# Designing a nanobody against an actinomycete signal peptidase I

How can a binder grip a surface where acidic side chains lie among arginines and aromatic rings? Charged groups give up favorable interactions with water when buried and need suitable partners, while nonpolar patches call for a close fit. This site on signal peptidase I from Actinomycetes, formed by strands and loops, poses both problems to a nanobody (VHH).

All structures and binding outcomes here are computed predictions, not laboratory measurements.

Target sequence: MSGNIYVGNAGKDAPLDSGWLLGHFKAADDPRHTDAVEVKWGIHPQGDERLEWVRGDERTALLVLVSGRFRMEFPERSVLLEKQGDYVVWGPGVDHSWFAEEESVLVTVRWPSVSGYAVARE

Starting nanobody: QVQLVESGGGLVQAGGSLRLSCAASGYVSSISRIGWYRQAPGKERELVAGIIIERDTPYYADSVKGRFTISRDNAKNTVYLQMNSLKPEDTAVYYCAAKDRIYAPIIYWGQGTQVTVSS

Predicted structure:
Amino acid sequence: MSGNIYVGNAGKDAPLDSGWLLGHFKAADDPRHTDAVEVKWGIHPQGDERLEWVRGDERTALLVLVSGRFRMEFPERSVLLEKQGDYVVWGPGVDHSWFAEEESVLVTVRWPSVSGYAVARE
Amino acid sequence: QVQLVESGGGLVQAGGSLRLSCAASGYVSSISRIGWYRQAPGKERELVAGIIIERDTPYYADSVKGRFTISRDNAKNTVYLQMNSLKPEDTAVYYCAAKDRIYAPIIYWGQGTQVTVSS
């Protein structure tokens, strides 16, 4: 059997690493280490928000609602995710913010995962 | 163009109560949510409570649930924060804030009102 298999639970693992499950910031010999993509399990209490917009991010991102009611804000467009599996994708340079209308759980996938980007501070 | 004016701050003993008011004026129909944030010296500004206007739904930070109640007077464009069972850690400048629906990056801020809870 390969030592290249990791089995975990996002609810248990994500809090230990600021929401991150997979990306360049994992140890080099960890199956969860990769430069291709980074994955975050986001747990947001009701009213949680990003007041300061993300600007100039060169990555493509996918955000999928696992549970709750979560609003993505873009400069001229508001997107409400309100059913399990609702998702949104945005490309490089798209400024955005968000607000949790209810307690929400999300999966965020961004690519690529490049060194020099501080993961633990998110 | 929305203006927010806070009132009701002051000095109160631990366990006491205060009622804050935020009067909104100008183009208030563009507001999607309105509420209260606070900032203690040397700390980051944090959410206290707010209302999602379209759903008339209040939300609260965990630290104030059960002690604070937010409400809105529909006719006066005024939001109230009833603060009960105040603790010294509630000491902060309290800011009214409103999120614009039409100009999504814009948040309107009041000038703030000081709340001081002495032990």
């Amino acid at each position: 059997m390969s030592g290249n298999i990791y089995v975990g639970n996002a609810g248990k693992d994500a809090p230990l690493d600021s929401g991150w499950l997979l990306g360049h910031f994992k140890a080099a010999d960890d199956p969860r280490h990769t430069d291709a993509v980074e994955v975050k399990w986001g747990i947001h209490p009701q009213g949680d928000e990003r007041l300061e917009w993300v600007r100039g991010d060169e990555r493509t991102a996918l955000l999928v609602l696992v549970s709750g009611r979560f609003r993505m804000e873009f400069p001229e467009r508001s997107v409400l995710l309100e059913k399990q599996g609702d998702y949104v994708v945005w490309g490089p340079g798209v400024d955005h913010s968000w607000f949790a209308e209810e307690e929400s759980v999300l999966v965020t996938v961004r690519w690529p995962s490049v060194s020099g980007y501080a993961v633990a501070r998110e | 163009q929305v203006q927010l004016v806070e009132s009701g701050g002051g000095l109160v003993q631990a366990g006491g109560s205060l009622r804050l008011s935020c009067a909104a004026s100008g183009y208030v129909s563009s507001i999607s949510r309105i509420g209260w944030y606070r900032q203690a010296p040397g700390k980051e500004r944090e959410l206290v409570a707010g209302i999602i206007i379209e759903r008339d739904t209040p939300y609260y930070a965990d630290s104030v649930k059960g002690r604070f109640t937010i409400s809105r007077d529909n006719a006066k464009n005024t939001v109230y924060l009833q603060m009960n069972s105040l603790k010294p850690e509630d000491t902060a400048v309290y800011y009214c804030a409103a999120k614009d629906r039409i100009y999504a990056p814009i948040i309107y801020w009041g000038q703030g009102t000081q709340v001081t809870v002495s032990s």

Numbering runs sequentially along each chain and follows no antibody scheme. In the starting model, the binder's CDR2 lies against target Q46, G47, F99 and E101, while CDR3 meets target L51 and W53. Binder R33, in CDR1, and Y37, in the framework, both engage target E49. Each mutant is made from the best design so far and compared with it.

## I52V

Binder I52, in CDR2, packs against target F99 and E101. Shortening it to valine is expected to reduce affinity. Valine still reaches F99 but loses E101, and binder R55 loses its salt bridge to target E102. The smaller side chain probably leaves this space underfilled, and isoleucine stays.

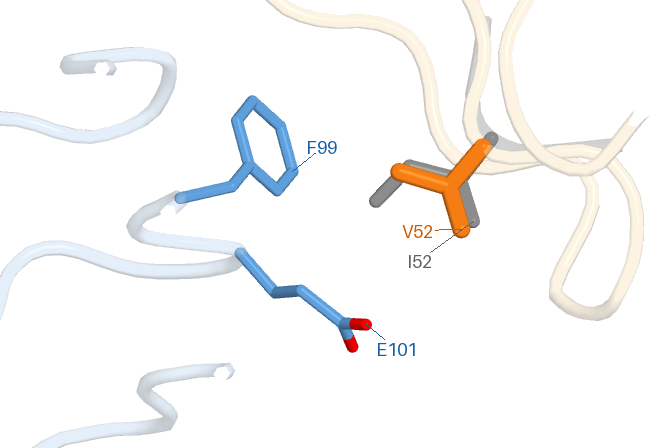
I52V beside target F99 and E101, with the old side chain gray, the new one orange and target residues blue. Throughout, dashed lines are the polar contacts of just the one model drawn; the text counts only contacts that most of the models share.

## Y59R

Binder Y59, also in CDR2, rests on target Q46, G47 and F99. Arginine here brings a large predicted loss, so tyrosine is kept. The mutant has no reliable modelled pose, leaving its contacts unknown. A flexible, charged chain may be a poor substitute for a flat ring on this surface.

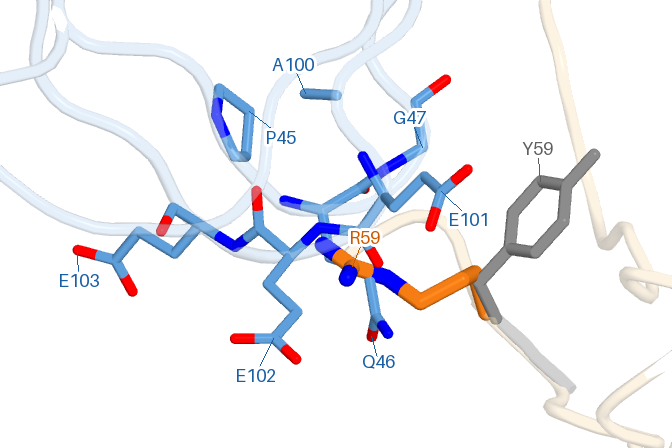
Y59R laid onto the earlier design's pose, near target Q46, G47, E101 and E102.

## P105Y

In CDR3, binder P105 touches only target W53. Tyrosine is expected to enhance affinity. It keeps that contact, extends to target R55 and P75, and hydrogen-bonds to target D95. Its ring and hydroxyl likely suit a patch that offers both packing surface and a polar partner. P105Y is carried forward.

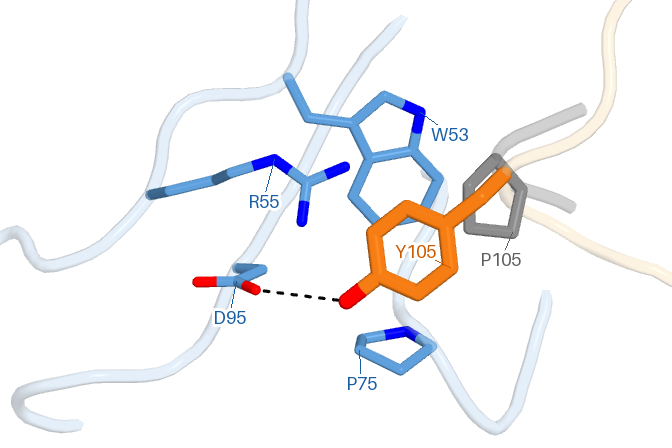
P105Y with target W53, R55, P75 and D95.

## I52V with Y105 in place

Binder I52 still contacts target F99 and E101 when valine is tried in this new background. The replacement is expected to hurt. Valine again touches only F99, suggesting that the altered CDR3 does not ease the need for reach here. Isoleucine remains.

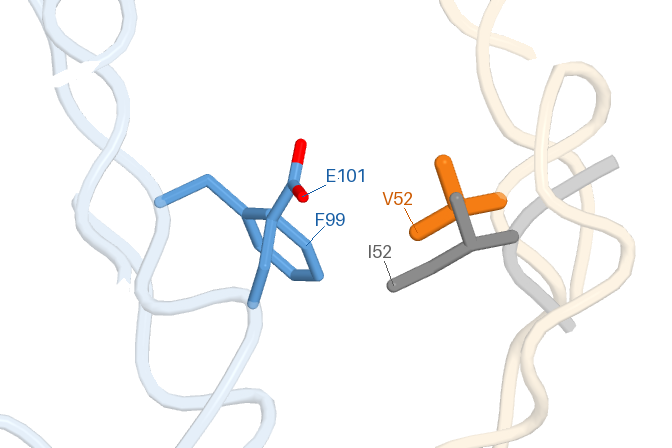
I52V in the Y105 background, beside target F99 and E101.

## I52M

Methionine now replaces binder I52 against target F99 and E101. The result is a predicted gain, and M52 joins the best design so far. Its partners are the same, so the contacts alone do not explain the difference. A longer, unbranched nonpolar chain may settle against them more comfortably.

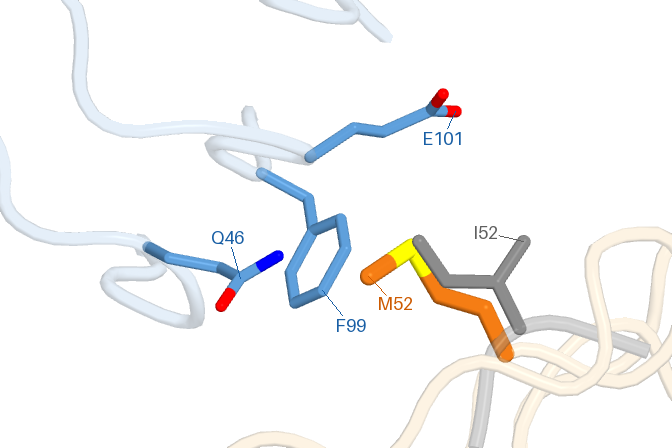
I52M with target Q46, F99 and E101.

## Y105S

Binder Y105 packs against target W53, R55, P75 and D95, and hydrogen-bonds to D95. Exchanging it for serine is expected to reduce affinity. Only the W53 contact survives, although binder A104 now touches target E73. A hydroxyl apparently needs the ring to carry it to D95 and cover the intervening surface. Tyrosine is retained.

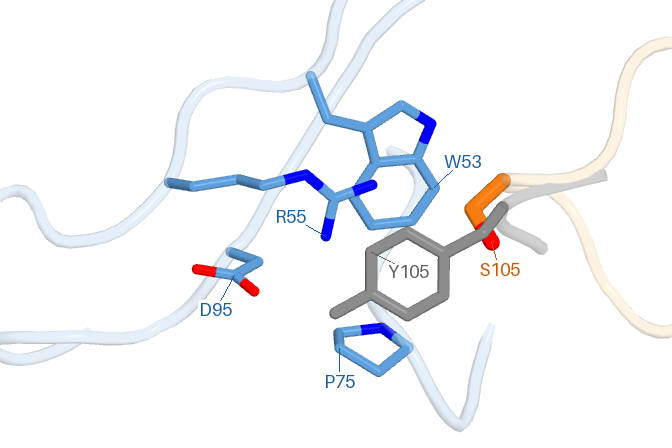
Y105S with target W53, R55, P75 and D95.

## R33N

Binder R33 forms a salt bridge with target E49 and lies against target F99. Asparagine gives a predicted loss and is not adopted. It hydrogen-bonds to target R71 instead, while binder K99 takes over the bridge to E49 and binder A104 meets target E73. Binder Y105 loses its hydrogen bond to target D95 and its packing on target R55 and P75. The arginine may therefore help position the wider interface.

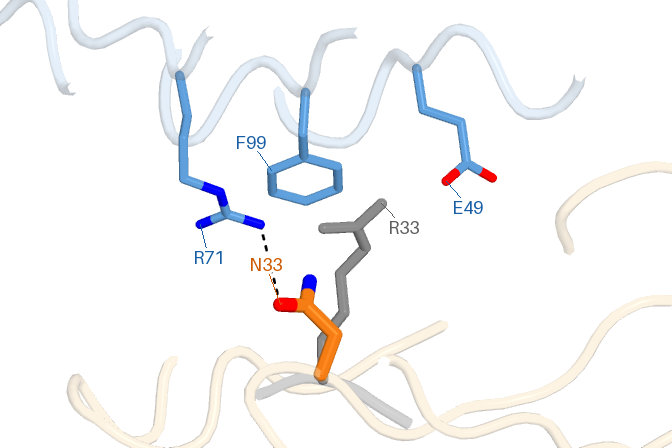
R33N with target E49, R71 and F99.

## Y59N

Asparagine is tried in place of binder Y59, whose ring covers target Q46, G47 and F99. This is expected to hurt greatly. N59 keeps Q46 and G47 but misses F99, and binder R55 loses its salt bridge to target E101. Together with Y59R, this suggests that the aromatic ring matters, and Y59 stays.

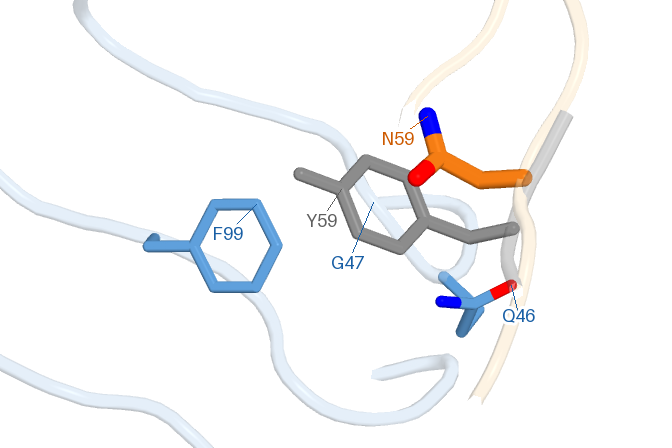
Y59N with target Q46, G47 and F99.

## A104R

Binder A104, in CDR3, has only target W53 as a partner. Arginine is expected to enhance affinity. It packs against target W53 and R77, forms a salt bridge with target E73 and hydrogen-bonds to the backbone of target P75. A backbone hydrogen bond also links it to W53.

Binder Y37 loses its packing on target E49, but reaching an acid and a backbone acceptor probably outweighs that. A104R is carried forward.

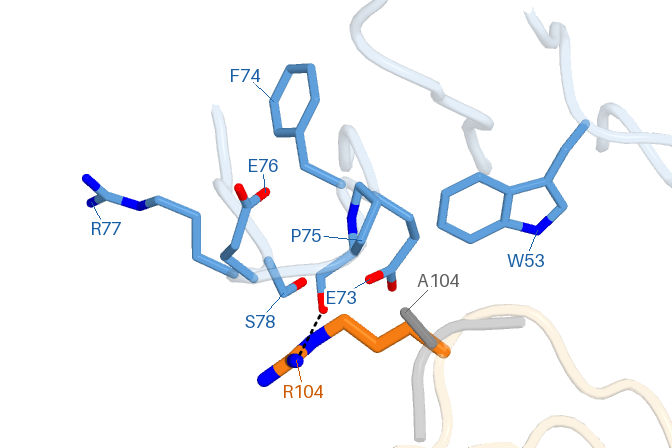
A104R with target W53, E73, P75 and R77.

## R104Y

Tyrosine replaces binder R104, which engages target W53, E73, P75 and R77. The predicted loss is large, and arginine is kept. The ring packs against target W53, E73, R77 and S78 but makes none of arginine's polar bonds. Binder K99 pairs with E73 and binder Y37 regains packing on target E49, yet binder Y105 loses target R55, P75 and its hydrogen bond to D95. The rigid ring seems to disturb its neighbor.

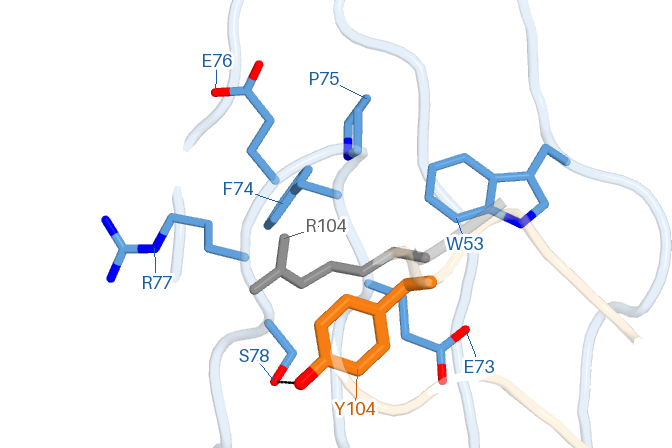
R104Y with target W53, E73, P75, R77 and S78.

## R104V

Here valine takes the place of binder R104 and its links to target W53, E73, P75 and R77. The replacement is expected to reduce affinity. Valine preserves the packing and backbone hydrogen bond with W53, and binder Y37 again packs on target E49. The other partners are lost, presumably because valine is short and uncharged. R104 remains.

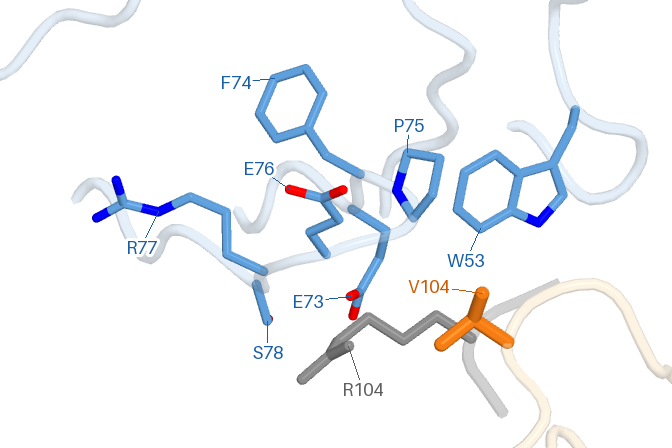
R104V with target W53, E73, P75 and R77.

## R104F

Phenylalanine is substituted for binder R104, the salt-bridge partner of target E73. A large predicted loss follows, so arginine stays. The ring touches target W53, R71, E73, R77 and S78 without arginine's polar bonds. Binder R33 and K99 pair with E73 and binder Y37 regains packing on target E49, while binder Y105 stops packing on target D95. As with tyrosine, broad contact seems unable to replace well-matched polar chemistry.

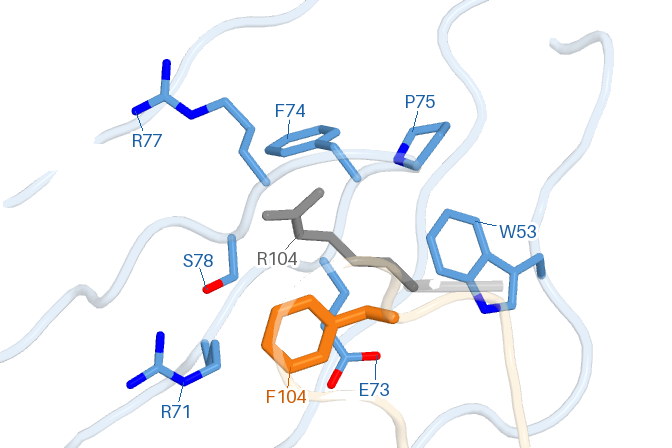
R104F with target W53, R71, E73, R77 and S78.

## M52K

Binder M52, lying against target F99 and E101, is changed to lysine. This is expected to reduce affinity sharply. Lysine forms a salt bridge with E101 but leaves F99, and binder R55 loses its bridges to target E101 and E102, along with its proximity to target R69. The new charge may compete with binder R55 while sacrificing nonpolar packing. Methionine is retained.

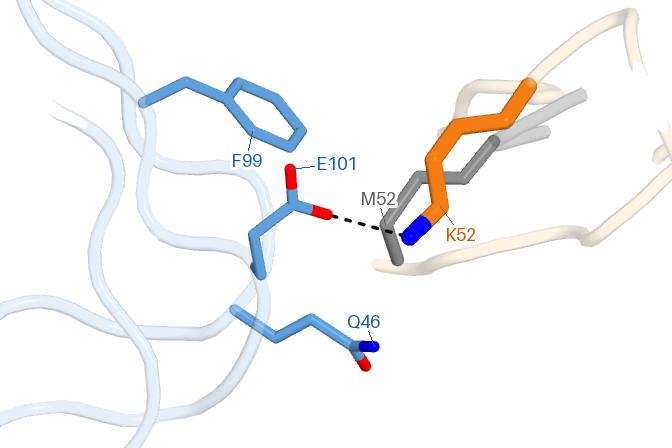
M52K with target Q46, F99 and E101.

## S32E

Binder S32, in CDR1, makes no consistent contact with the target. Glutamate leaves predicted affinity about the same and is not adopted. It sits near the like-charged target E73, while binder Y37 recovers packing on target E49. Any repulsion may be offset or screened by water.

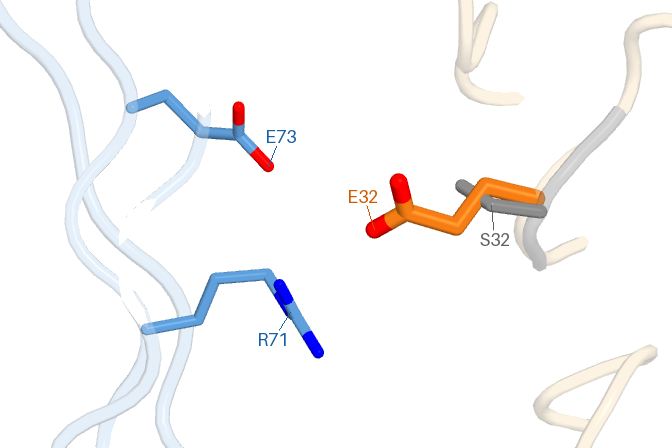
S32E with target R71 and E73.

## R55S

Binder R55, in CDR2, forms salt bridges with target E101 and E102 but also presses against the like-charged target R69. With serine, predicted affinity is essentially unchanged, although the new residue has no lasting target contact. Attraction and repulsion may have roughly cancelled, so losing these bridges probably does not by itself explain the earlier predicted losses. Arginine stays.

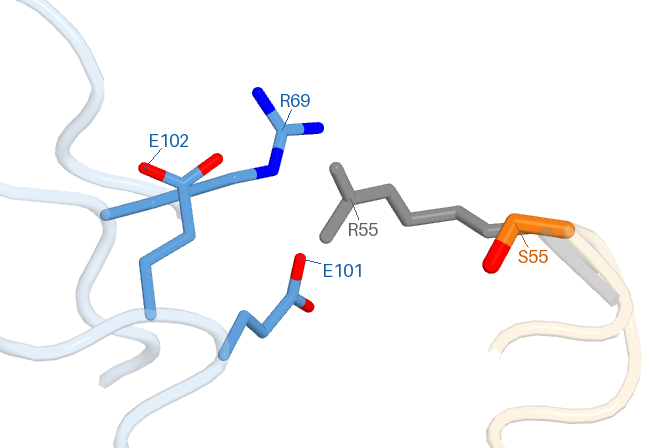
R55S with target R69, E101 and E102.

## The resulting design

The best design overall carries I52M/A104R/P105Y. It is expected to bind far more strongly than the starting nanobody, and its interface is modelled with confidence.

Final nanobody: QVQLVESGGGLVQAGGSLRLSCAASGYVSSISRIGWYRQAPGKERELVAGIMIERDTPYYADSVKGRFTISRDNAKNTVYLQMNSLKPEDTAVYYCAAKDRIYRYIIYWGQGTQVTVSS

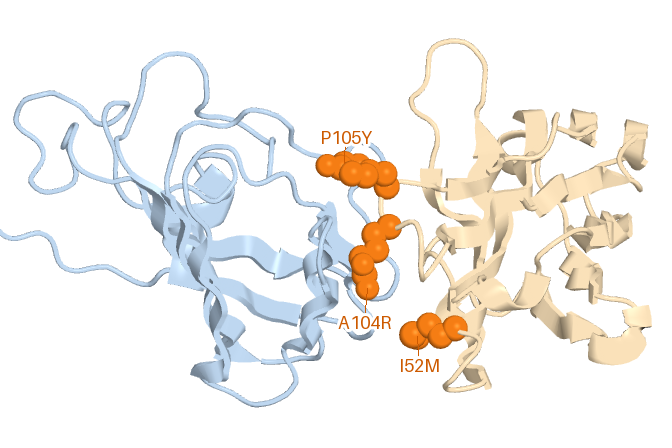
The whole final complex, with the target pale blue, the binder pale orange and side chains that differ from the start as orange spheres.

## What this target wants from a binder

Around target F99, the predictions favor tyrosine at binder position 59, a long nonpolar side chain such as methionine at 52, and arginine at 33 to pair with target E49. Around target W53, they favor arginine at binder position 104, reaching target E73 and the P75 backbone, and tyrosine at 105, combining packing with a hydrogen bond to target D95.

Binder Y37, L47, I107 and W109 provide further contacts around target G47, E49 and L51, but their preferences are untested. Binder positions 32 and 55 appear tolerant, on the evidence of a single replacement each.

The predictions argue against shortening binder residues 33, 52, 104 or 105, removing the ring at 59, placing a positive charge at 52, or putting an aromatic ring at 104. They favor a salt bridge or added bulk where it preserves the neighboring interactions.